Engineer: The target is a putative quinol monooxygenase from Roseovarius sp.

Target sequence: MFERDLSWPLWGVQSLLVITVLFRIKLTQYGRFVREVHENARLSLEKEHECYRFDVSCAPERNEVFLYEIYADATAFDLHKNMSHYLEFSAVTKPWIEEKNVRRFYMRKDNKDG

Starting binder sequence: QEPAWMRFIKRYFRHLQIDLRAFMLANAGGLEEVLNELFPDDDEDEDTTTRYPSDEEAEAILRRALQ

Computed backbone of the complex, before any changes:
């Protein structure tokens, strides 16, 4: 049981950044949202060298979409948030969103032999 | 080249059938406050849960600003 990780900033420097997003979407806009988020995922993987993973999972019975994203670090995620495909996705879809839940996680790089 | 937030606002006002030009003229000094009510800041640097206004809530915000 970890009580506290006082080395948290060092973990962030030496770790991959994982972002999860859970959206709840207005019922009438769910299909449109799913198409837009898939296009954003495709472009993120195609155009962003440091976006390593961008999975889209759908729960249509609850009008939910879950994103699992992996970036090299926080700088890579900041760059993602400034890309034209992200900004367009955000601008188009915000009127369709009821709720957005974002969580951040850190995943160790396999980076040692020494 | 039009900023992404302007495209967003145009779509939103069109969706709610609210006259954007009339709103801008009536609220030249208050636009930012209305935008912050419609679209709360998304602090993606921390774990967040953001709730967006419903269409009814958004319409009420915009119509109040048009008075």
């Amino acid at each position: 049981m970890f009580e506290r990780d006082l080395s948290w900033p060092l973990w962030g420097v030496q770790s991959l950044l994982v972002i999860t997003v859970l959206f709840r979407i207005k019922l009438t806009q769910y299909g449109r949202f799913v198409r837009e988020v898939h296009e954003n995922a495709r472009l993120s993987l195609e155009k962003e060298h440091e976006c390593y993973r961008f999975d889209v999972s759908c729960a249509p019975e609850r009008n939910e979409v879950f994103l699992y994203e992996i970036y090299a670090d926080a700088t890579a995620f900041d760059l993602h948030k400034n890309m034209s495909h992200y900004l367009e996705f955000s601008a188009v879809t915000k009127p369709w969103i009821e709720e957005k839940n974002v969580r951040r996680f850190y995943m160790r790089k396999d980076n040692k032999d020494g | 080249q039009e900023p992404a937030w302007m495209r967003f606002i145009k779509r939103y006002f069109r969706h709610l059938q609210i006259d954007l030009r009339a709103f801008m003229l009536a609220n030249a000094g208050g636009l930012e406050e209305v935008l912050n009510e419609l679209f709360p800041d998304d602090d993606e640097d921390e774990d967040t849960t953001t709730r967006y206004p419903s269409d009814e809530e958004a319409e009420a915000i915009l119509r109040r600003a048009l008075q």

All structures and outcomes here are computed, so experiments could show something different.

Is binding preserved, improved or reduced after the binder edits F8V and D47Y?

Analyst: Reduced, the predictions say. Phe8, in the binder's first helix, rests against the target's Ala91, Lys94 and Pro95, while loop residue Asp47 lies against the target's Arg103 and hydrogen-bonds to the Arg104 backbone. The variant cannot be placed reliably, so either edit could be responsible. We keep the starting design.

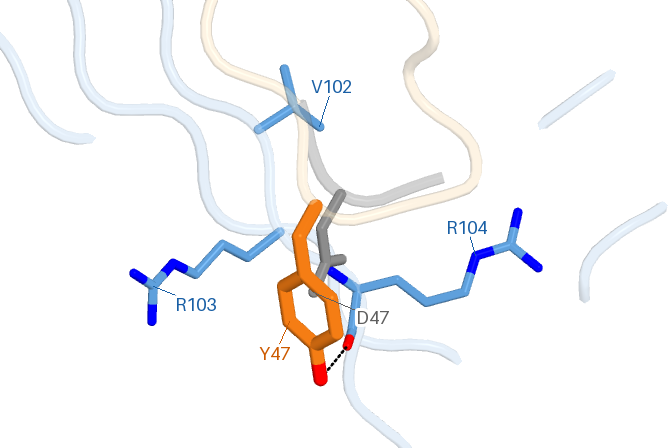
D47Y near the target's Val102, Arg103 and Arg104, with the old side chain gray, the new one orange and target residues blue. Throughout, dashed lines are the polar contacts of just the one model drawn; the discussion ignores those that don't recur across predictions.

Engineer: Should I prioritize T49L with R51H?

Analyst: No particular reason; predicted binding is about the same. In the binder's strand, Leu49 still touches the target's Glu99 and Asn101 but loses threonine's hydrogen bond to Asn101. His51 meets Glu99 and removes a positive charge near the target's Arg24. These effects may cancel or simply be small. Neither edit is kept.

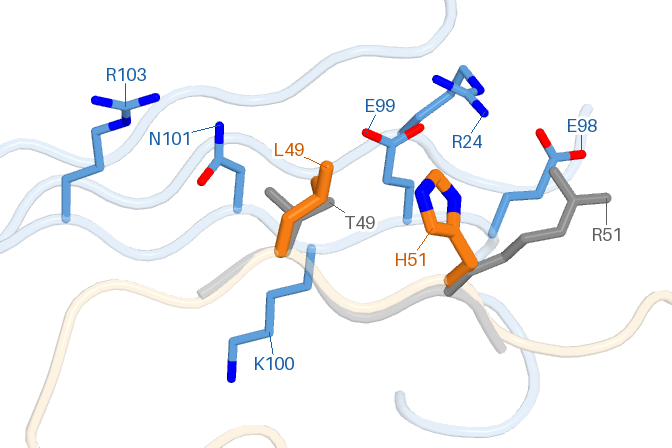
T49L and R51H beside the target's Arg24, Glu99 and Asn101.

Engineer: Should E44D with E46K be avoided?

Analyst: Not necessarily; the pair is predicted to be neutral. The binder's Glu44 touches the target's Phe77 and forms a salt bridge with Lys100. The shorter Asp44 pairs with Lys81 instead and bonds to the Arg104 backbone, apparently an even trade. Binder position 46 only grazes the target with either charge. We keep neither.

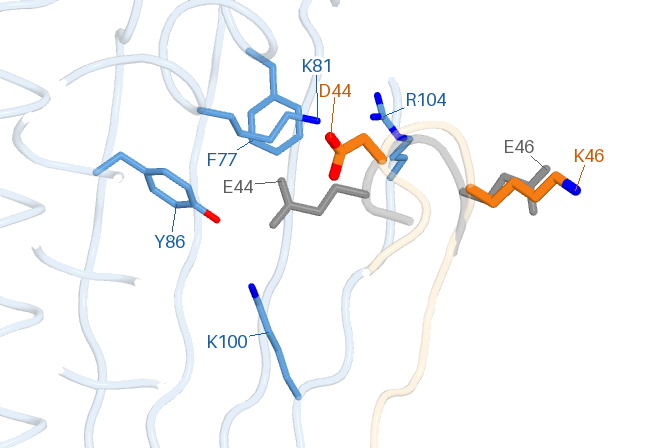
E44D and E46K near the target's Phe77, Lys81, Lys100 and Arg104.

Engineer: Say we engineer in R11A and E44R. Gain, loss or no real change?

Analyst: No real change is expected, so we leave them out. The binder's Arg11 only brushes the target's Ala91 and Val92, and alanine makes no lasting contact. Arg44 gives up the target's Phe77 and Lys100, suggesting that glutamate contributes little here despite its salt bridge.

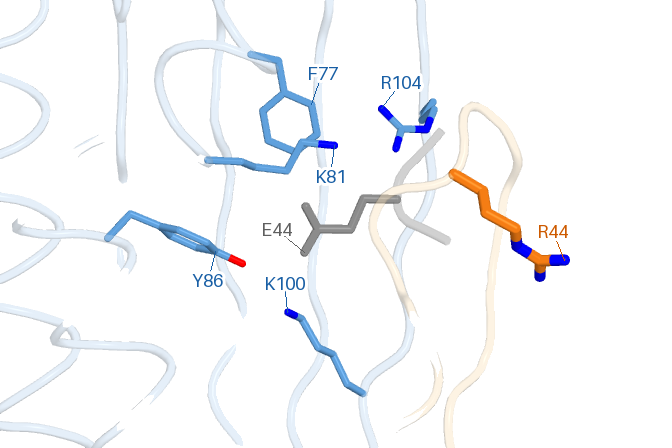
E44R among the target's Phe77, Lys81, Lys100 and Arg104.

Engineer: What happens to binding with R7E and D42E?

Analyst: It is predicted to be preserved. Reversing the charge at binder position 7 removes a salt bridge to the target's Glu88, while Glu42 in the loop maintains aspartate's pairing with the target's Lys100. The starting design remains the best design so far.

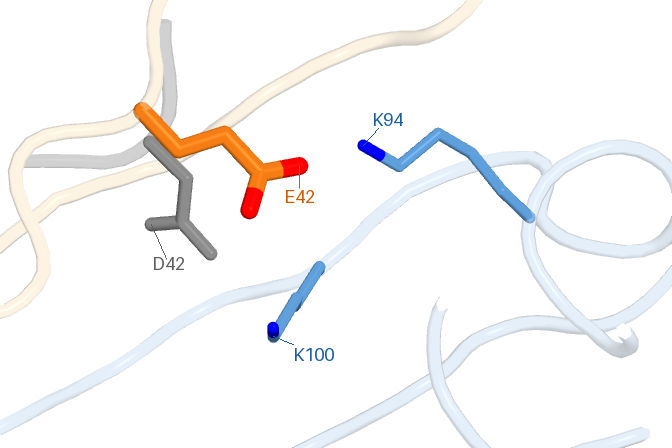
D42E beside the target's Lys94 and Lys100.

Engineer: Do R7I and R51K deserve priority?

Analyst: Not especially; computed binding hardly changes, and neither is kept. The binder's Lys51 lies against the target's Glu99 and no longer crowds Arg24. Ile7 loses the bridge to the target's Glu88, which again looks dispensable, as salt bridges exposed to water often are.

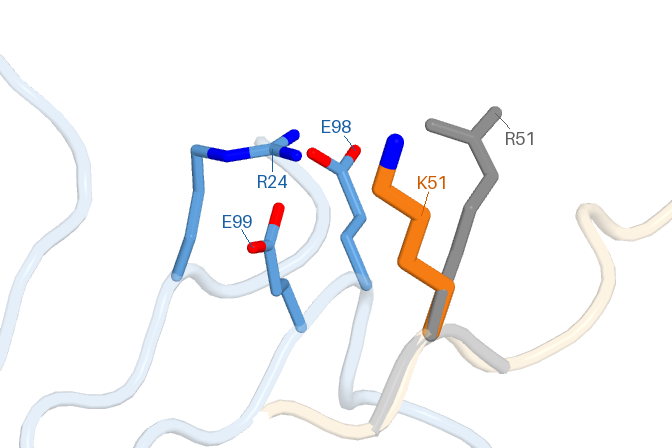
R51K near the target's Arg24, Glu98 and Glu99.

Engineer: Should I avoid F8E with E44Y?

Analyst: No, the pair boosts predicted binding. The binder's Glu8 trades phenylalanine's contacts for a salt bridge with the target's Arg32 and contact with Val92 and Trp96. The binder's Trp5 now reaches the target's Ala91 and Val92, and its Phe39 reaches Pro95, while Arg7 loses its bridge. Tyr44 only skims the target's Lys81 and Arg104 at this stage. The helix may be better seated, but credit cannot be divided between the edits. Both carry forward.

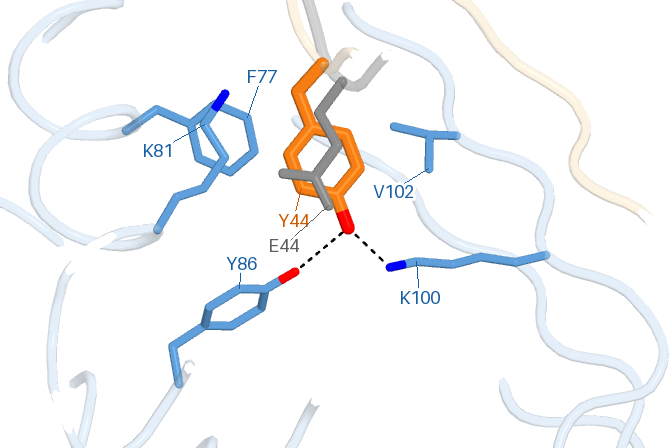
E44Y among the target's Phe77, Lys81, Tyr86, Lys100 and Val102.

Engineer: Say we add I9L and R11Y. Gain, loss or no real change?

Analyst: A predicted gain. The binder's Arg11 sits near the target's Arg32, like charge against like. Tyr11 removes that repulsion and lays its ring against the target's Gln29, Pro95 and Trp96, a plausible source of the gain, though Leu9 comes with it and makes no lasting contact. The binder's Arg7 and Glu8 now meet the target's Ala91 as Trp5 lets go. Both edits join the best design so far.

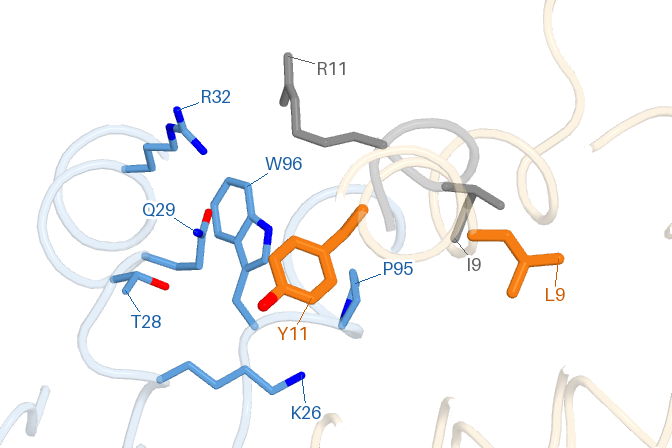
R11Y and I9L near the target's Gln29, Arg32, Pro95 and Trp96.

Engineer: Is binding preserved, improved or reduced following N36R and E59I?

Analyst: Improved, according to the predictions. These positions, in the binder's third and fourth helices, have no stable target contact before or after, so direct contacts don't explain it. The binder's Tyr11 does move from the target's Gln29, Pro95 and Trp96 to Ala91 and Glu88, hydrogen-bonding to the latter, so the effect may be indirect. Both edits carry forward.

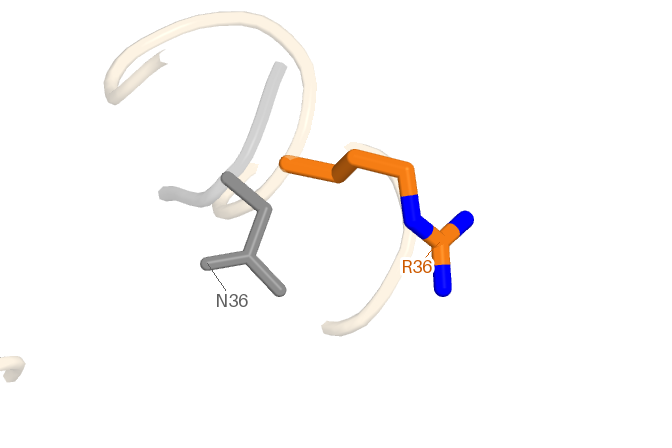
N36R, with no target residue close enough to be drawn.

Engineer: Should I prioritize Y52W with D55S?

Analyst: No, deprioritize it; predicted binding falls sharply. Tyr52, in the binder's strand, nestles against the target's Lys94, Ile97 and Glu98 and pairs backbones with Glu98. The binder's Asp55 forms a salt bridge with the target's Lys26. Tryptophan may be too bulky and serine lacks the charge, but no dependable placement emerges to confirm either idea. We discard both.

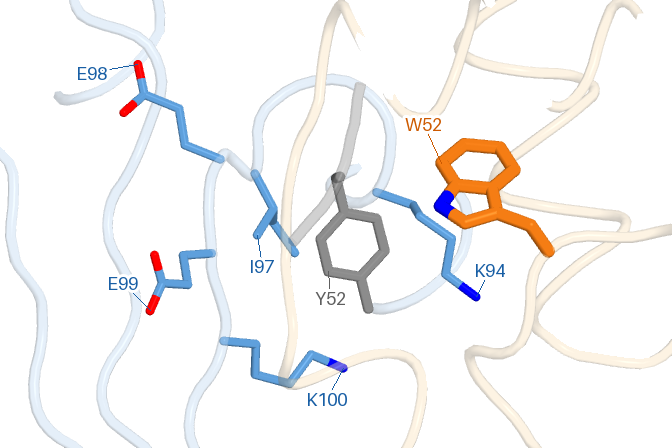
Y52W laid onto the earlier design's pose, near the target's Lys94, Ile97 and Glu98.

Engineer: Should Y12H with D42E be avoided?

Analyst: Yes, modelled binding drops steeply, so neither is kept. The binder's His12 touches the target's Pro95, as tyrosine does, but with a smaller, more polar ring. The binder's Asp42 now bridges both Lys94 and Lys100 of the target, whereas Glu42 holds only Lys100. D42E was part of a neutral pair earlier, so the cost may come from His12 or from losing this newer bridge.

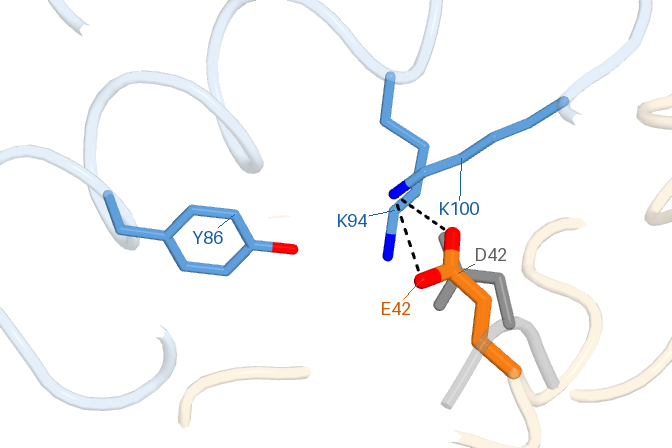
D42E near the target's Tyr86, Lys94 and Lys100.

Engineer: Say we make D47E and Y52F. Gain, loss or no real change?

Analyst: A large predicted loss, and we drop both. The binder's Glu47 gains a salt bridge with the target's Arg103 but loses aspartate's hydrogen bond to the Arg104 backbone. Phe52 retains tyrosine's contacts. The shorter acid's reach may be what matters, although a role for the missing tyrosine hydroxyl cannot be excluded.

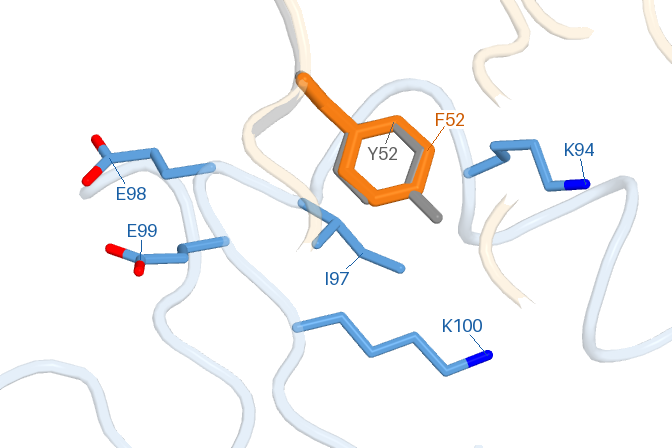
Y52F against the target's Lys94, Ile97 and Glu98.

Engineer: How does binding fare with D45Y and D47Y?

Analyst: It is predicted to be greatly reduced, with no trustworthy bound arrangement. The binder's Asp45, although near the target's acidic Asp78, forms a salt bridge with Lys81, and both loop aspartates hydrogen-bond with Arg104. Bulky neutral rings probably suit this positively charged patch poorly. The aspartates stay.

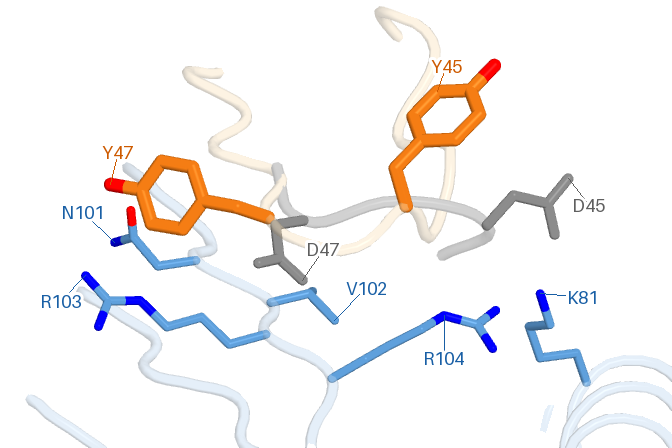
D47Y and D45Y near the target's Lys81, Arg103 and Arg104.

Engineer: Is L16M with Y44E worth prioritizing?

Analyst: No; expected binding falls a long way. In the best design so far, the binder's Tyr44 has settled among the target's Phe77, Lys81, Tyr86, Lys100 and Val102, hydrogen-bonding to Tyr86 and Lys100. Glutamate restores the Lys100 salt bridge but fills less of that pocket and loses Tyr86. Binder position 16 stays off the interface, so Tyr44 is the likelier explanation, though the binder's Tyr11 also slips off the target's Glu88. Neither edit is kept.

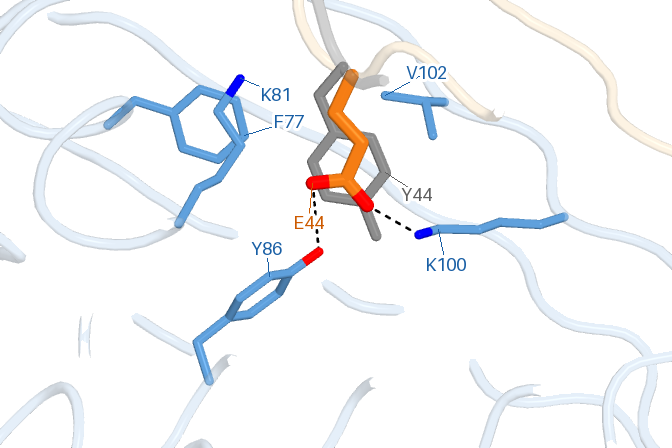
Y44E among the target's Phe77, Lys81, Tyr86, Lys100 and Val102.

Engineer: Should I steer clear of E8K with Y44W?

Analyst: Yes, predicted binding drops heavily. The binder's Glu8 now pairs with the target's Lys94, and Lys8 loses that bridge while still touching Ala91. Trp44 only grazes the target's Lys81 and Arg104, suggesting that a larger ring without the hydroxyl cannot stand in for tyrosine. Either edit could be costly, and both are set aside.

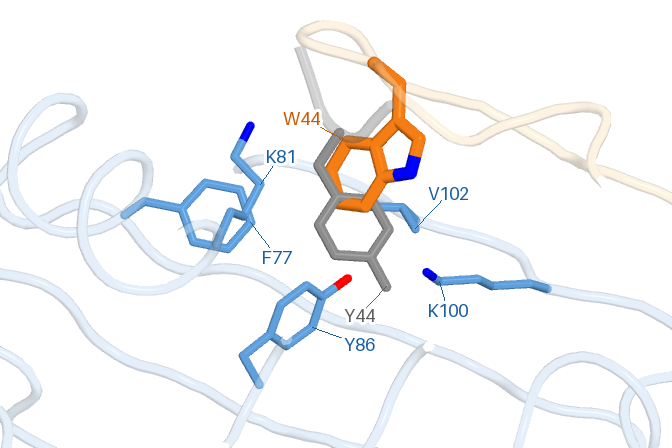
Y44W near the target's Phe77, Lys81, Tyr86, Lys100 and Val102.

Engineer: Say we try D45E and D55E. Gain, loss or no real change?

Analyst: A large computed loss. Both binder positions keep their charge but grow by a carbon, which may misalign the salt bridges to the target's Lys81 and Lys26. That is tentative, since the variant has no reliable docked position. We keep both aspartates.

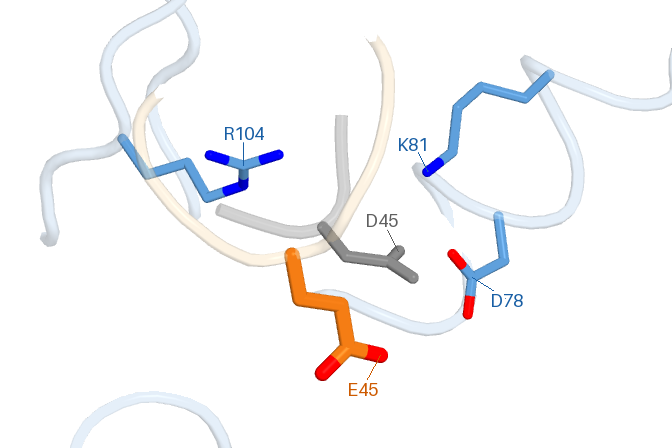
D45E near the target's Asp78, Lys81 and Arg104.

Engineer: Is binding preserved, improved or reduced after Y11F and D55E?

Analyst: Much reduced, in the predictions. The binder's Tyr11 lies against the target's Glu88, Ala91 and Val92, and phenylalanine lacks the hydroxyl for its hydrogen bond to Glu88. But the placement is uncertain, and D55E also figured in the previous step's loss, so the hydroxyl's value remains unclear. Neither carries forward.

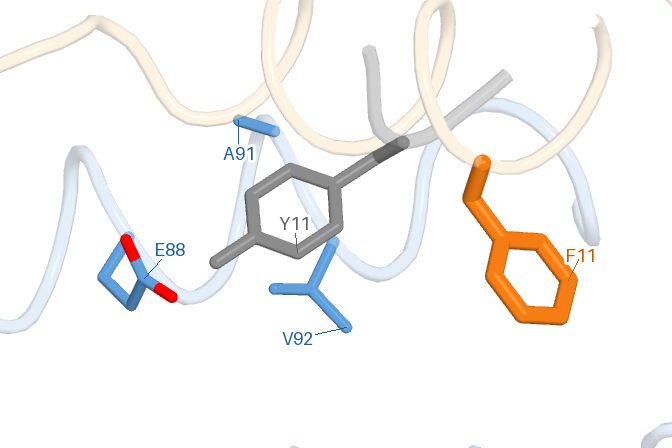
Y11F laid onto the earlier design's pose, beside the target's Glu88, Ala91 and Val92.

Engineer: Should I put R51D with D55N high on my list?

Analyst: No, predicted binding falls steeply and the bound arrangement is unresolved. The binder's Arg51 only brushes the target's Glu98 and Glu99, but aspartate would bring negative charge beside them. Asn55 resembles aspartate in shape yet cannot form the salt bridge with the target's Lys26. Either could hurt, and we keep neither.

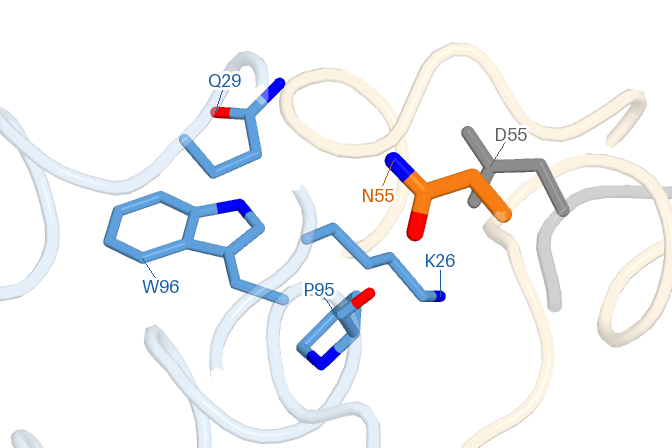
D55N laid onto the earlier design's pose, near the target's Lys26, Gln29, Pro95 and Trp96.

Engineer: Should Y52R with D55E be avoided?

Analyst: Yes, expected binding drops greatly, again without a credible placement. The binder's Arg52 would put a flexible positive chain where a ring meets the target's Lys94 and Ile97, and Glu55 lengthens the partner of the target's Lys26. Every edit at position 55 accompanies a large predicted loss, though none comes alone. Both are discarded.

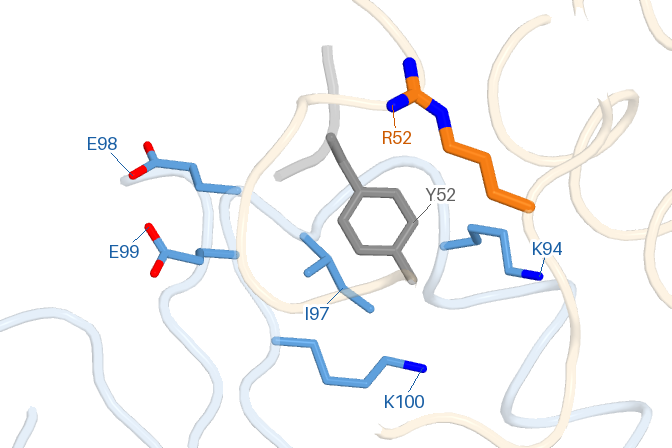
Y52R laid onto the earlier design's pose, near the target's Lys94, Ile97 and Glu98.

Engineer: Which design is best overall?

Analyst: The one carrying F8E, I9L, R11Y, N36R, E44Y and E59I. It is predicted to bind far better than the start, with a confidently modelled interface.

Final binder sequence: QEPAWMRELKYYFRHLQIDLRAFMLANAGGLEEVLRELFPDDDYDEDTTTRYPSDEEAIAILRRALQ

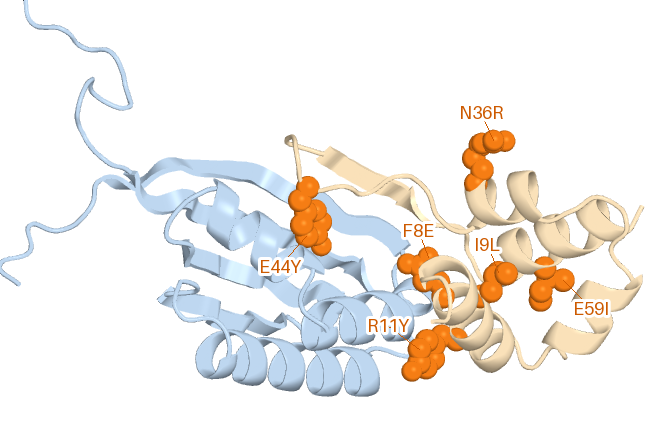
The whole final complex, with the target pale blue, the binder pale orange and side chains that differ from the start as orange spheres.

Engineer: What does this target want from a binder?

Analyst: The predictions favor a strand that pairs its backbone, through Thr48, Thr50 and Tyr52, with the target's Val102, Lys100 and Glu98. They favor short acids at binder positions 42, 45, 47 and 55, facing the target's Lys94 and Lys100, Lys81, Arg103 and Lys26 respectively. Tyrosine suits binder position 44, in the pocket by the target's Phe77 and Tyr86, and position 52, against Ile97. From the binder's first helix, Glu8 meets the target's Lys94, Tyr11 meets Glu88, and Tyr12 and His15 cover Pro95.

Binder positions 7, 46, 49 and 51 look more tolerant, at least in the starting design, though an acid at 51 is suspect. Since the edits come in pairs, each preference is an inference, but the predictions argue against lengthening or neutralizing those aspartates, making position 8 positive, or replacing the interface tyrosines, even with other aromatic rings.